# Shaping a minibinder against a PTS system EIIB component

The target is the EIIB component of a PTS system.

Target sequence: MKKILLCCAAGMSTSMVVQRMEKAAKEKNIAVEIDAVGLEEFSEQISGCDCCLLGPQIKYKLADFAPLAGKLNKPIAVINMMDYGMMNGEKILAEAISMIENARIAQ

Starting binder sequence: SFREELIKAVEENIELFEEEKEKFPDEPEIQQAFDNLLRELRKVLRYLKENPNLTYRETYEVEVKVAGINLSHLFKIEQLVARLRAQ

Structure prediction before any mutation:
Amino acid sequence: MKKILLCCAAGMSTSMVVQRMEKAAKEKNIAVEIDAVGLEEFSEQISGCDCCLLGPQIKYKLADFAPLAGKLNKPIAVINMMDYGMMNGEKILAEAISMIENARIAQ
Amino acid sequence: SFREELIKAVEENIELFEEEKEKFPDEPEIQQAFDNLLRELRKVLRYLKENPNLTYRETYEVEVKVAGINLSHLFKIEQLVARLRAQ
Repeated sequence: MKKILLCCAAGMSTSMVVQRMEKAAKEKNIAVEIDAVGLEEFSEQISGCDCCLLGPQIKYKLADFAPLAGKLNKPIAVINMMDYGMMNGEKILAEAISMIENARIAQ
Repeated sequence: SFREELIKAVEENIELFEEEKEKFPDEPEIQQAFDNLLRELRKVLRYLKENPNLTYRETYEVEVKVAGINLSHLFKIEQLVARLRAQ
């Protein structure tokens, strides 16, 4: 089971992206848990997740969040703007899985 | 084809945004913002369906336009929702 945290300013747009990612995971029989949160929840939630994706509208928060994720060895990245804009859950899911697998290999 | 895949993607975006709009039944400013987004996407959907001979390059330009429409309108909607939740 892979646990993916998605973060945006209000949680709403990330929740929509989560719905599309969950659809893609179900269609491909991939076991994931995907949680959408706002900025205020990031610090409390990241320790329980395998990676974090930031919505492109909050790209400016990466500098603040990356040190926290780094202390916990959790990969973090900003979602590709075209994939986010098209609500391309399949590509966003694939990126999240790649991040998790790459971090586990580096151990 | 790329055009047919883009039509499906836009239809799925419209369905998703209609479902999200239903979560704010008593918020007229948020309703208006969703309606503006949906109106723009339906225009693009009609264009794609009415132009079966679009080239790959032309179809890609439409995809860029859809992503731009989504991002700009969702940014406004997210700001409205954030103000509502801050109350």

Nothing here comes from the bench: the structures and all effects on binding are a model's predictions.

## Around target G85 and M86

We begin with N70Y, in the binder's third helix, where the asparagine hydrogen-bonds to the backbone of target G85. By the model, this mutant is far less likely to bind, so the starting sequence remains our working design. The mutant cannot be placed reliably on the target. Perhaps a bulky ring cannot replace a small amide so close to the target backbone.

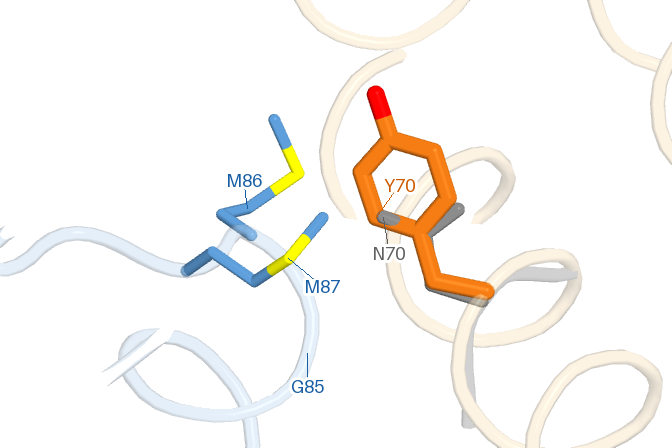
N70Y beside target G85, M86 and M87, with the old side chain in gray, the new one in orange and target residues in blue. The close-ups each come from a single predicted structure, whose polar contacts are dashed; the text counts only contacts that most of the models share.

Next comes L6Y/F34D. L6, in the first helix, grazes target M86, while F34, in the second, rests against target M12. Predicted binding becomes much less likely, and no dependable complex emerges. Putting a charge where a hydrophobic ring sat is a plausible cause, but we cannot separate the two mutations.

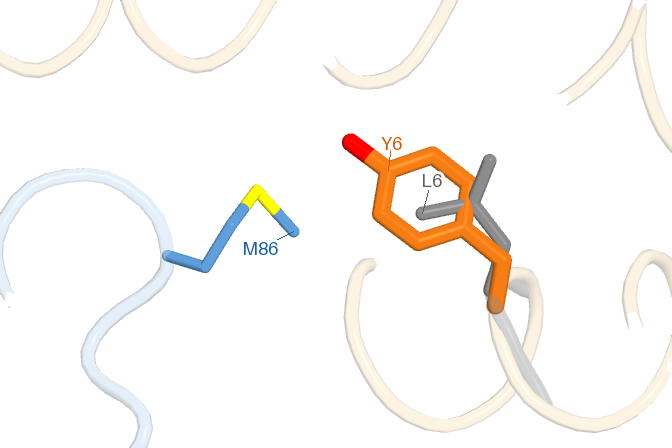
L6Y near target M86, with the mutant laid onto the earlier design's pose.

L71K/A82Y changes the third helix. L71 lies against target M81, Y84 and G85, and A82 has no lasting partner. The model finds this mutant about as likely to bind, and it is not kept. Neither new residue holds a target contact, and binder A67 loses target M86. Apparently L71 contributes less than its contacts suggest.

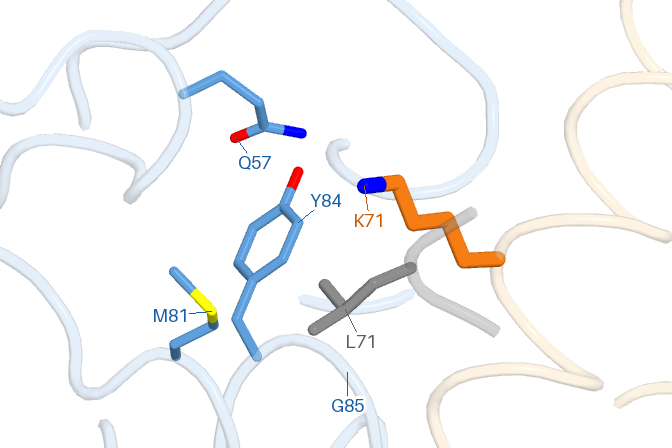
L71K with target Q57, M81, Y84 and G85.

With N70L/V81M we revisit the hydrogen bond to target G85 and also change binder V81, a third-helix residue touching target M12. The modelled chance of binding falls sharply, with no trustworthy placement. Leucine is close to asparagine in size but its side chain cannot hydrogen-bond, which hints that the bond matters, although V81M may share the blame.

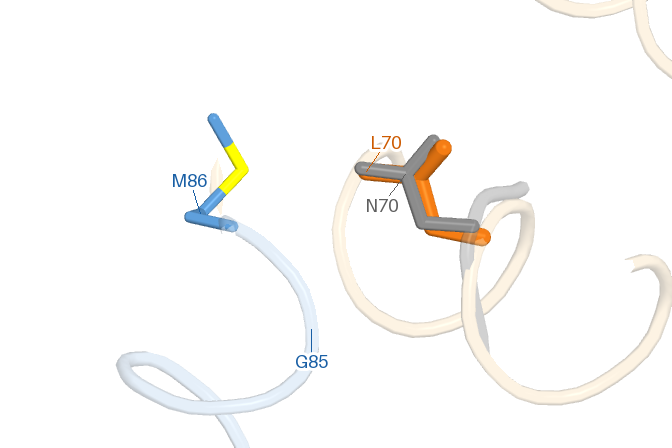
N70L next to target G85 and M86.

## The target helix from M12 to R20, and its neighbours

Now take E12H/N13D, in the first helix. E12 forms a salt bridge with target R20, and N13 hydrogen-bonds to the backbone of target M86. This mutant is less likely to bind, according to the model. D13 takes over the salt bridge, H12 only brushes the arginine, and binder E78 gains a bond to the backbone of target M12. The bond to target M86 is gone, however, and relocating a salt bridge probably does not repay that loss.

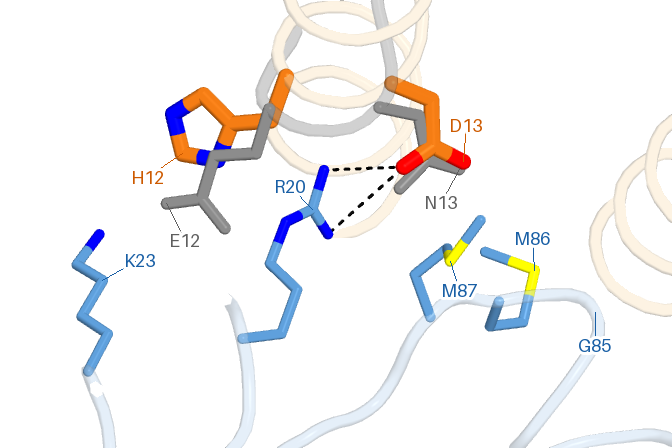
E12H/N13D with target R20, K23, M86 and M87.

E20F replaces a first-helix glutamate that leans on target M16. The model makes this mutant more likely to bind, and it becomes the working design. The ring spans target M12, S15 and M16, and binder E19 gains a hydrogen bond to target Q19. Methionines are flexible and nonpolar, so they likely welcome an aromatic face more than a carboxylate, which is costly to take out of water.

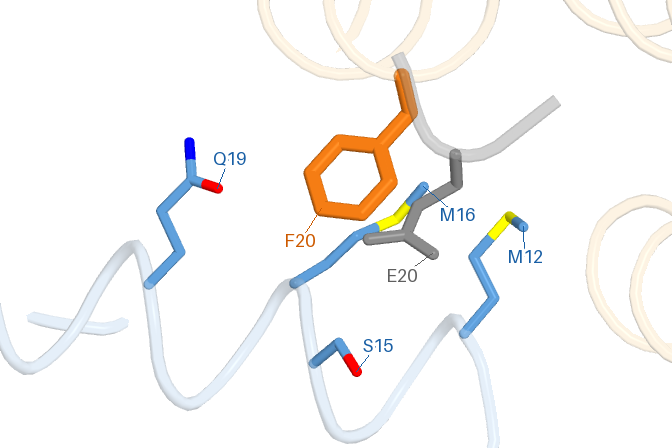
E20F among target M12, S15, M16 and Q19.

F20L/V66Y alters that same ring over target M12, S15 and M16, together with third-helix V66, which touches target M86. Binding is now far less likely in the prediction. There is no reliable complex to inspect: leucine may cover the methionines poorly, tyrosine may crowd target M86, or both.

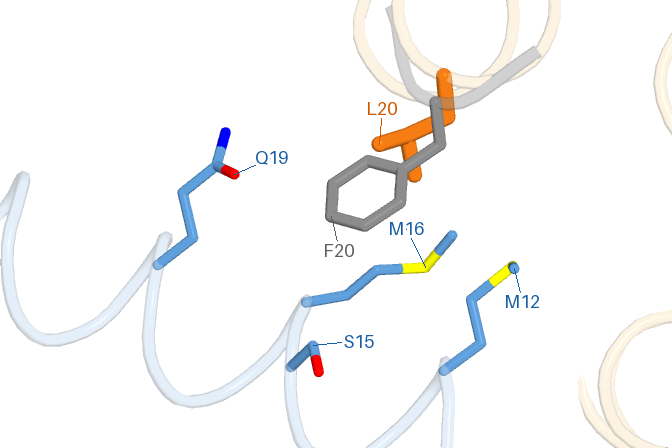
F20L near target M12, S15, M16 and Q19, with the mutant laid onto the earlier design's pose.

In N13W/I77Y, the original residues bond to the backbone of target M86 and, from the third helix, touch target M12. The model rates the pair much less likely to bind. Yet W13 keeps the bond and lies against target M86 and M87, and Y77 reaches target M12, S13 and M16. Other contacts appear too, but binder L16 loses target M16, and binder F24 and F34 lose target M12. The large rings may gain their contacts by displacing better ones.

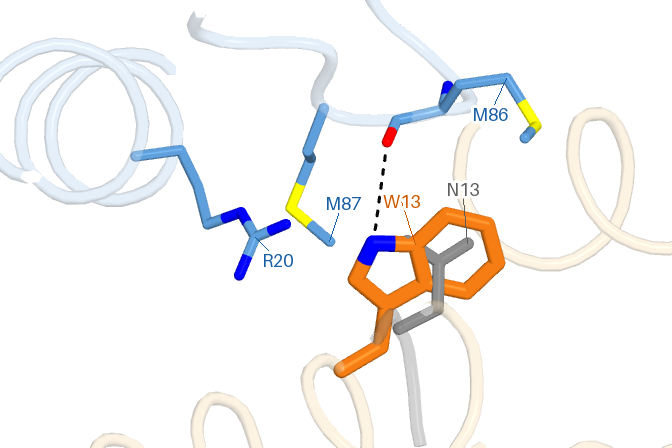
N13W beside target R20, M86 and M87.

L16Y changes a first-helix leucine nestled among target M16, R20 and M87. This mutation alone leaves the design far less likely to bind, by the model. Tyrosine keeps those neighbours and hydrogen-bonds to target Q19, but binder E19 loses its own bond there, and binder F20 leaves target S15. The site seems too snug for the ring.

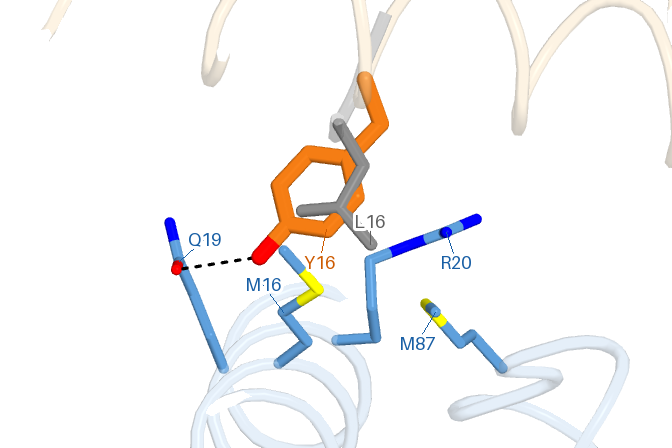
L16Y among target M16, Q19, R20 and M87.

## Along the binder's third helix and across to its first

What about E63M? This third-helix glutamate lies against target M82 and M86. The predicted likelihood of binding hardly moves, so E63 stays. Methionine meets the same partners, while binder Y60 loses target M82. The position may simply need a side chain with some length, whether charged or not.

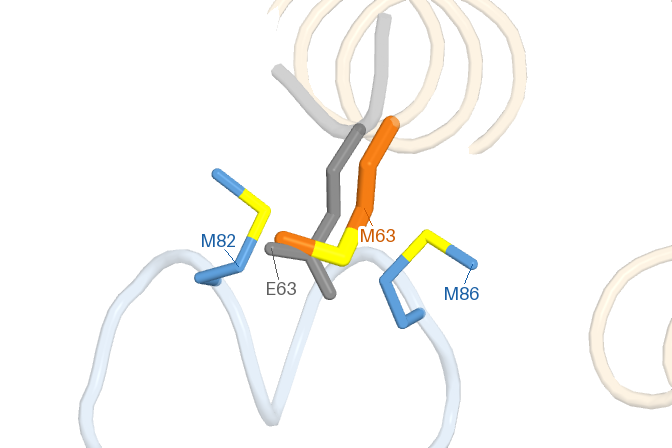
E63M with target M82 and M86.

Farther along the helix is E78Y. The glutamate touches target G11 and M12, and hydrogen-bonds to the backbone of target M12 and S13 and to the S13 side chain. The mutant comes out of the model far less likely to bind. Tyrosine sits against target A10, M12 and S13 without any of those bonds, and binder I77 loses target M12. A carboxylate suits the exposed backbone NH groups at the start of a helix, which probably explains why a ring is such a poor substitute.

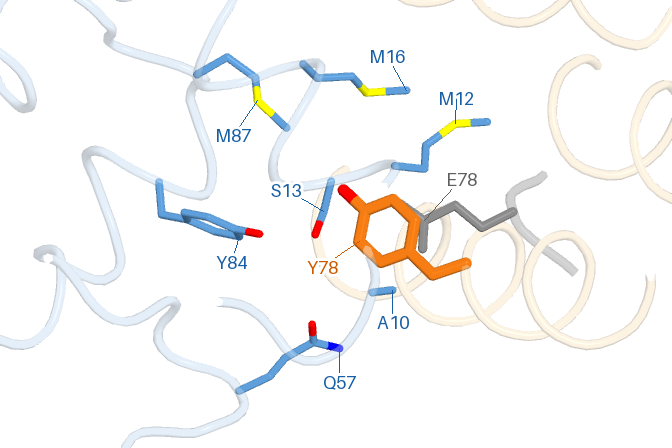
E78Y with nearby target residues, including A10, M12 and S13.

F17V/L71Q changes first-helix F17, which contacts target M16 and M87, and L71, which now contacts target Y84 and G85. By the model, binding is about equally likely, and the working design stands. V17 merely skims target M16, as Q71 does target Q57, and binder E78 loses its bonds to target S13. New contacts may compensate: binder N13, L16 and L74 reach target M87, Q19 and M12, respectively.

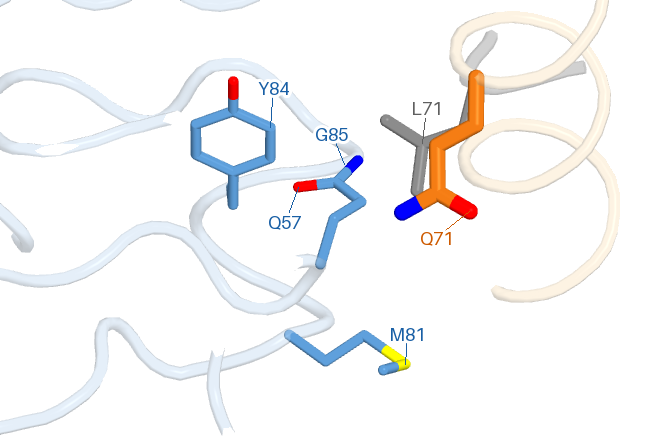
L71Q with target Q57, M81, Y84 and G85.

I77W enlarges the isoleucine resting on target M12. The model judges it less likely to bind. Tryptophan touches the same methionine, and binder F75 even gains target Q57, so the contacts do not explain the decline.

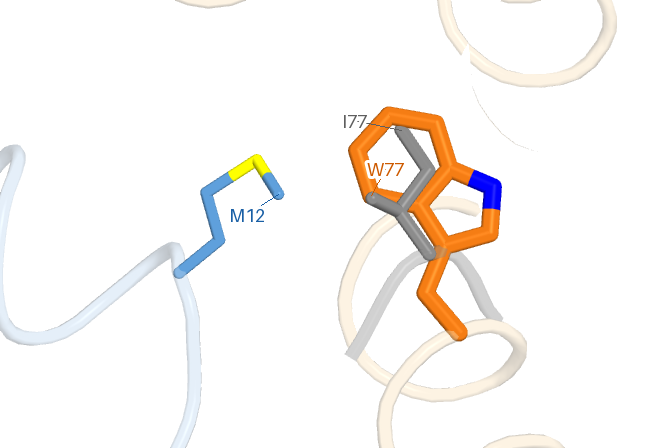
I77W beside target M12, with the old binder laid onto the new pose.

## The target's A9–G11 loop and the wider interface

V81I/A82V sits near the end of the third helix. In the working design V81 only grazes target M12, and A82 has no stable contact. This mutant is more likely to bind, by the model, and we carry both mutations forward. I81 settles against target A10 and M12, while V82 brushes target A9 and A10. Binder A67 gains target M82, and binder F75 and the L71 backbone engage target Q57, though binder F24 and Y60 lose contacts. A little extra nonpolar bulk may seat the helix better, but neither mutation can claim the credit alone.

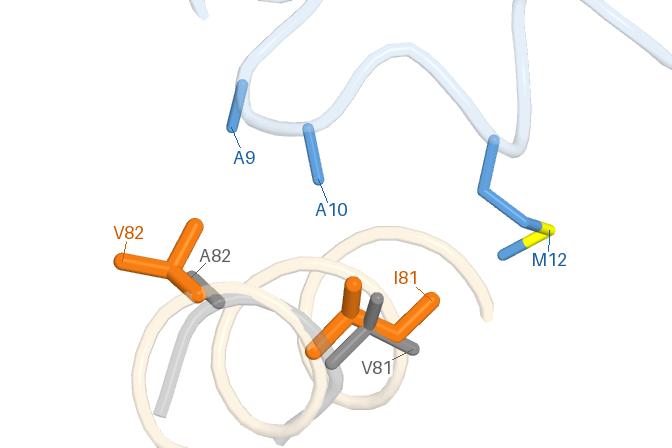
V81I/A82V near target A9, A10 and M12, with the old binder laid onto the new pose.

L16Y/N70Y replaces the leucine among target M16, R20 and M87 and the asparagine bonded to target G85. The predicted chance of binding drops steeply. Y16 touches target M16 and bonds to the backbone of target M12, while Y70 moves to target M87. The G85 bond disappears, binder F17 loses target M87, and binder F20 loses target S15 and M16. Each mutation was harmful alone, and both probably contribute here.

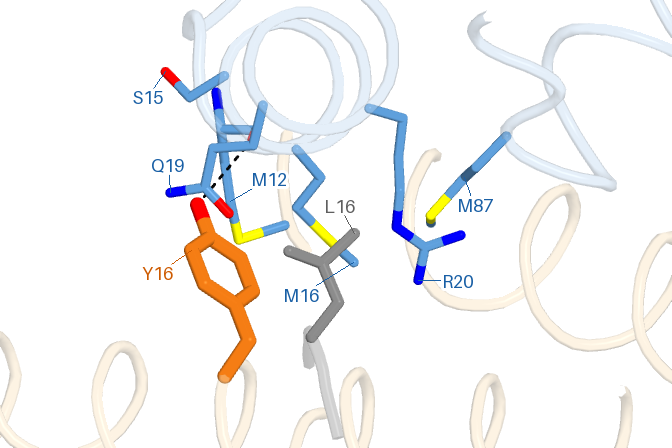
L16Y with target M12, M16, R20 and M87.

In F75Y/I81F, both sites are on the third helix: F75 touches target Q57, and I81 touches target A10 and M12. The model finds binding more likely, and this becomes the working design. Y75 stays on target Q57, and F81 keeps target M12. Binder L16, F24 and E78 gain target Q19, M12 and A9, respectively, while binder L71, L74 and I77 give up contacts. An aromatic ring beside the methionine may help again, but the gain belongs to the pair.

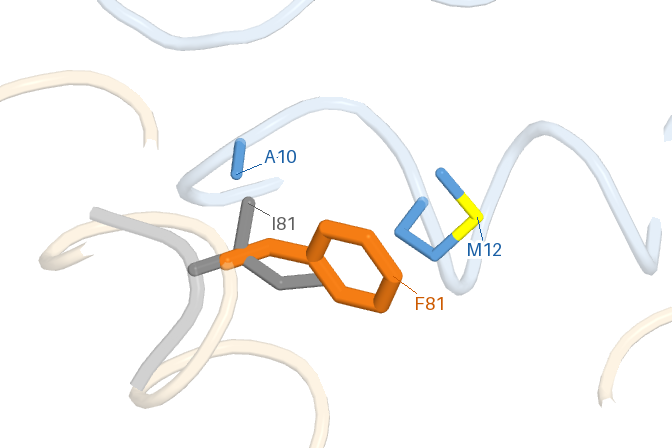
I81F beside target A10 and M12.

Consider V66K/E78Q. V66 touches target M86. E78 now lies against target C8, A9, A10 and M12, bonding to the target backbone from A10 through S13 and to the S13 side chain. The mutant is far less likely to bind, says the model, and no credible complex results. A neutral amide may hold that loop less well than a carboxylate, and lysine may be unwelcome beside a methionine.

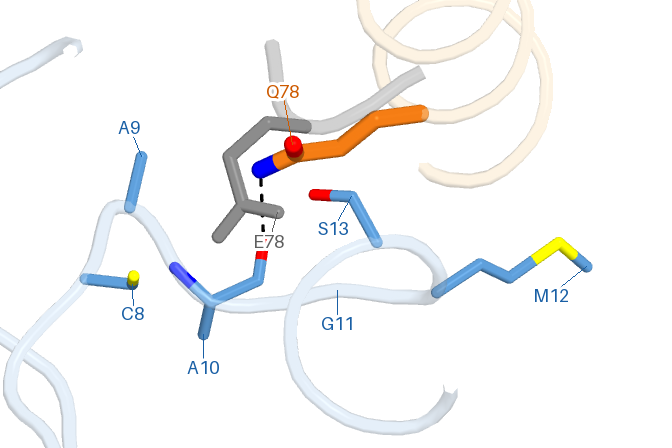
E78Q with target C8, A9, A10, G11, M12 and S13.

## The interface as a whole

The best design carries E20F/F75Y/V81F/A82V relative to the start. By the model it is far more likely to bind than the starting binder, and its interface is predicted with confidence.

Final sequence: SFREELIKAVEENIELFEEFKEKFPDEPEIQQAFDNLLRELRKVLRYLKENPNLTYRETYEVEVKVAGINLSHLYKIEQLFVRLRAQ

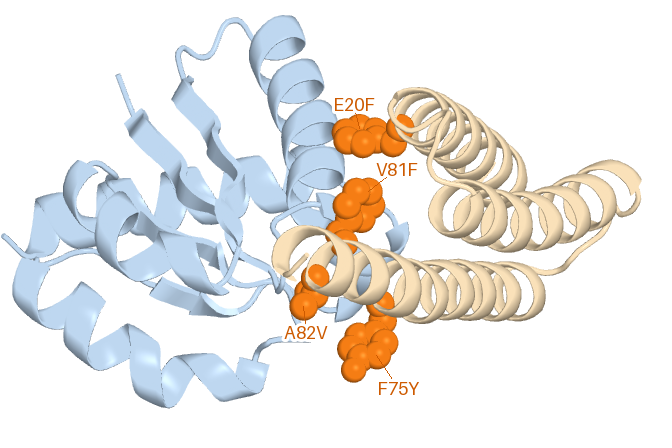
The final complex, with the target in pale blue, the binder in pale orange and the side chains that differ from the start as orange spheres.

So what does this target want? First, the predictions favor compact polar groups that meet its backbone. Binder E78 supplies a carboxylate to target A10 through S13, and binder N70 an amide to target G85. Every mutant that replaces either is far less likely to bind in the model. Binder N13 bonds to target M86, and binder E12 and R85 form salt bridges with target R20 and E41, though no mutant isolates their value.

Second, they favor nonpolar cover for the target's methionines. That means phenylalanine at binder position 20 over target M12 and M16, with leucine at position 16 beside it. Binder F34 and V66 are best left alone, on the evidence of paired mutations. Isoleucine or phenylalanine at binder position 81 is favored in the company of V82 and, for phenylalanine, Y75. Binder positions 17, 63 and 71 appear more forgiving.

Finally, the predictions argue against adding bulk indiscriminately. Avoid tyrosine at binder positions 16, 70 and 78 and tryptophan at 77, and be wary of any new contact that comes at the price of the backbone bonds made by N70 and E78.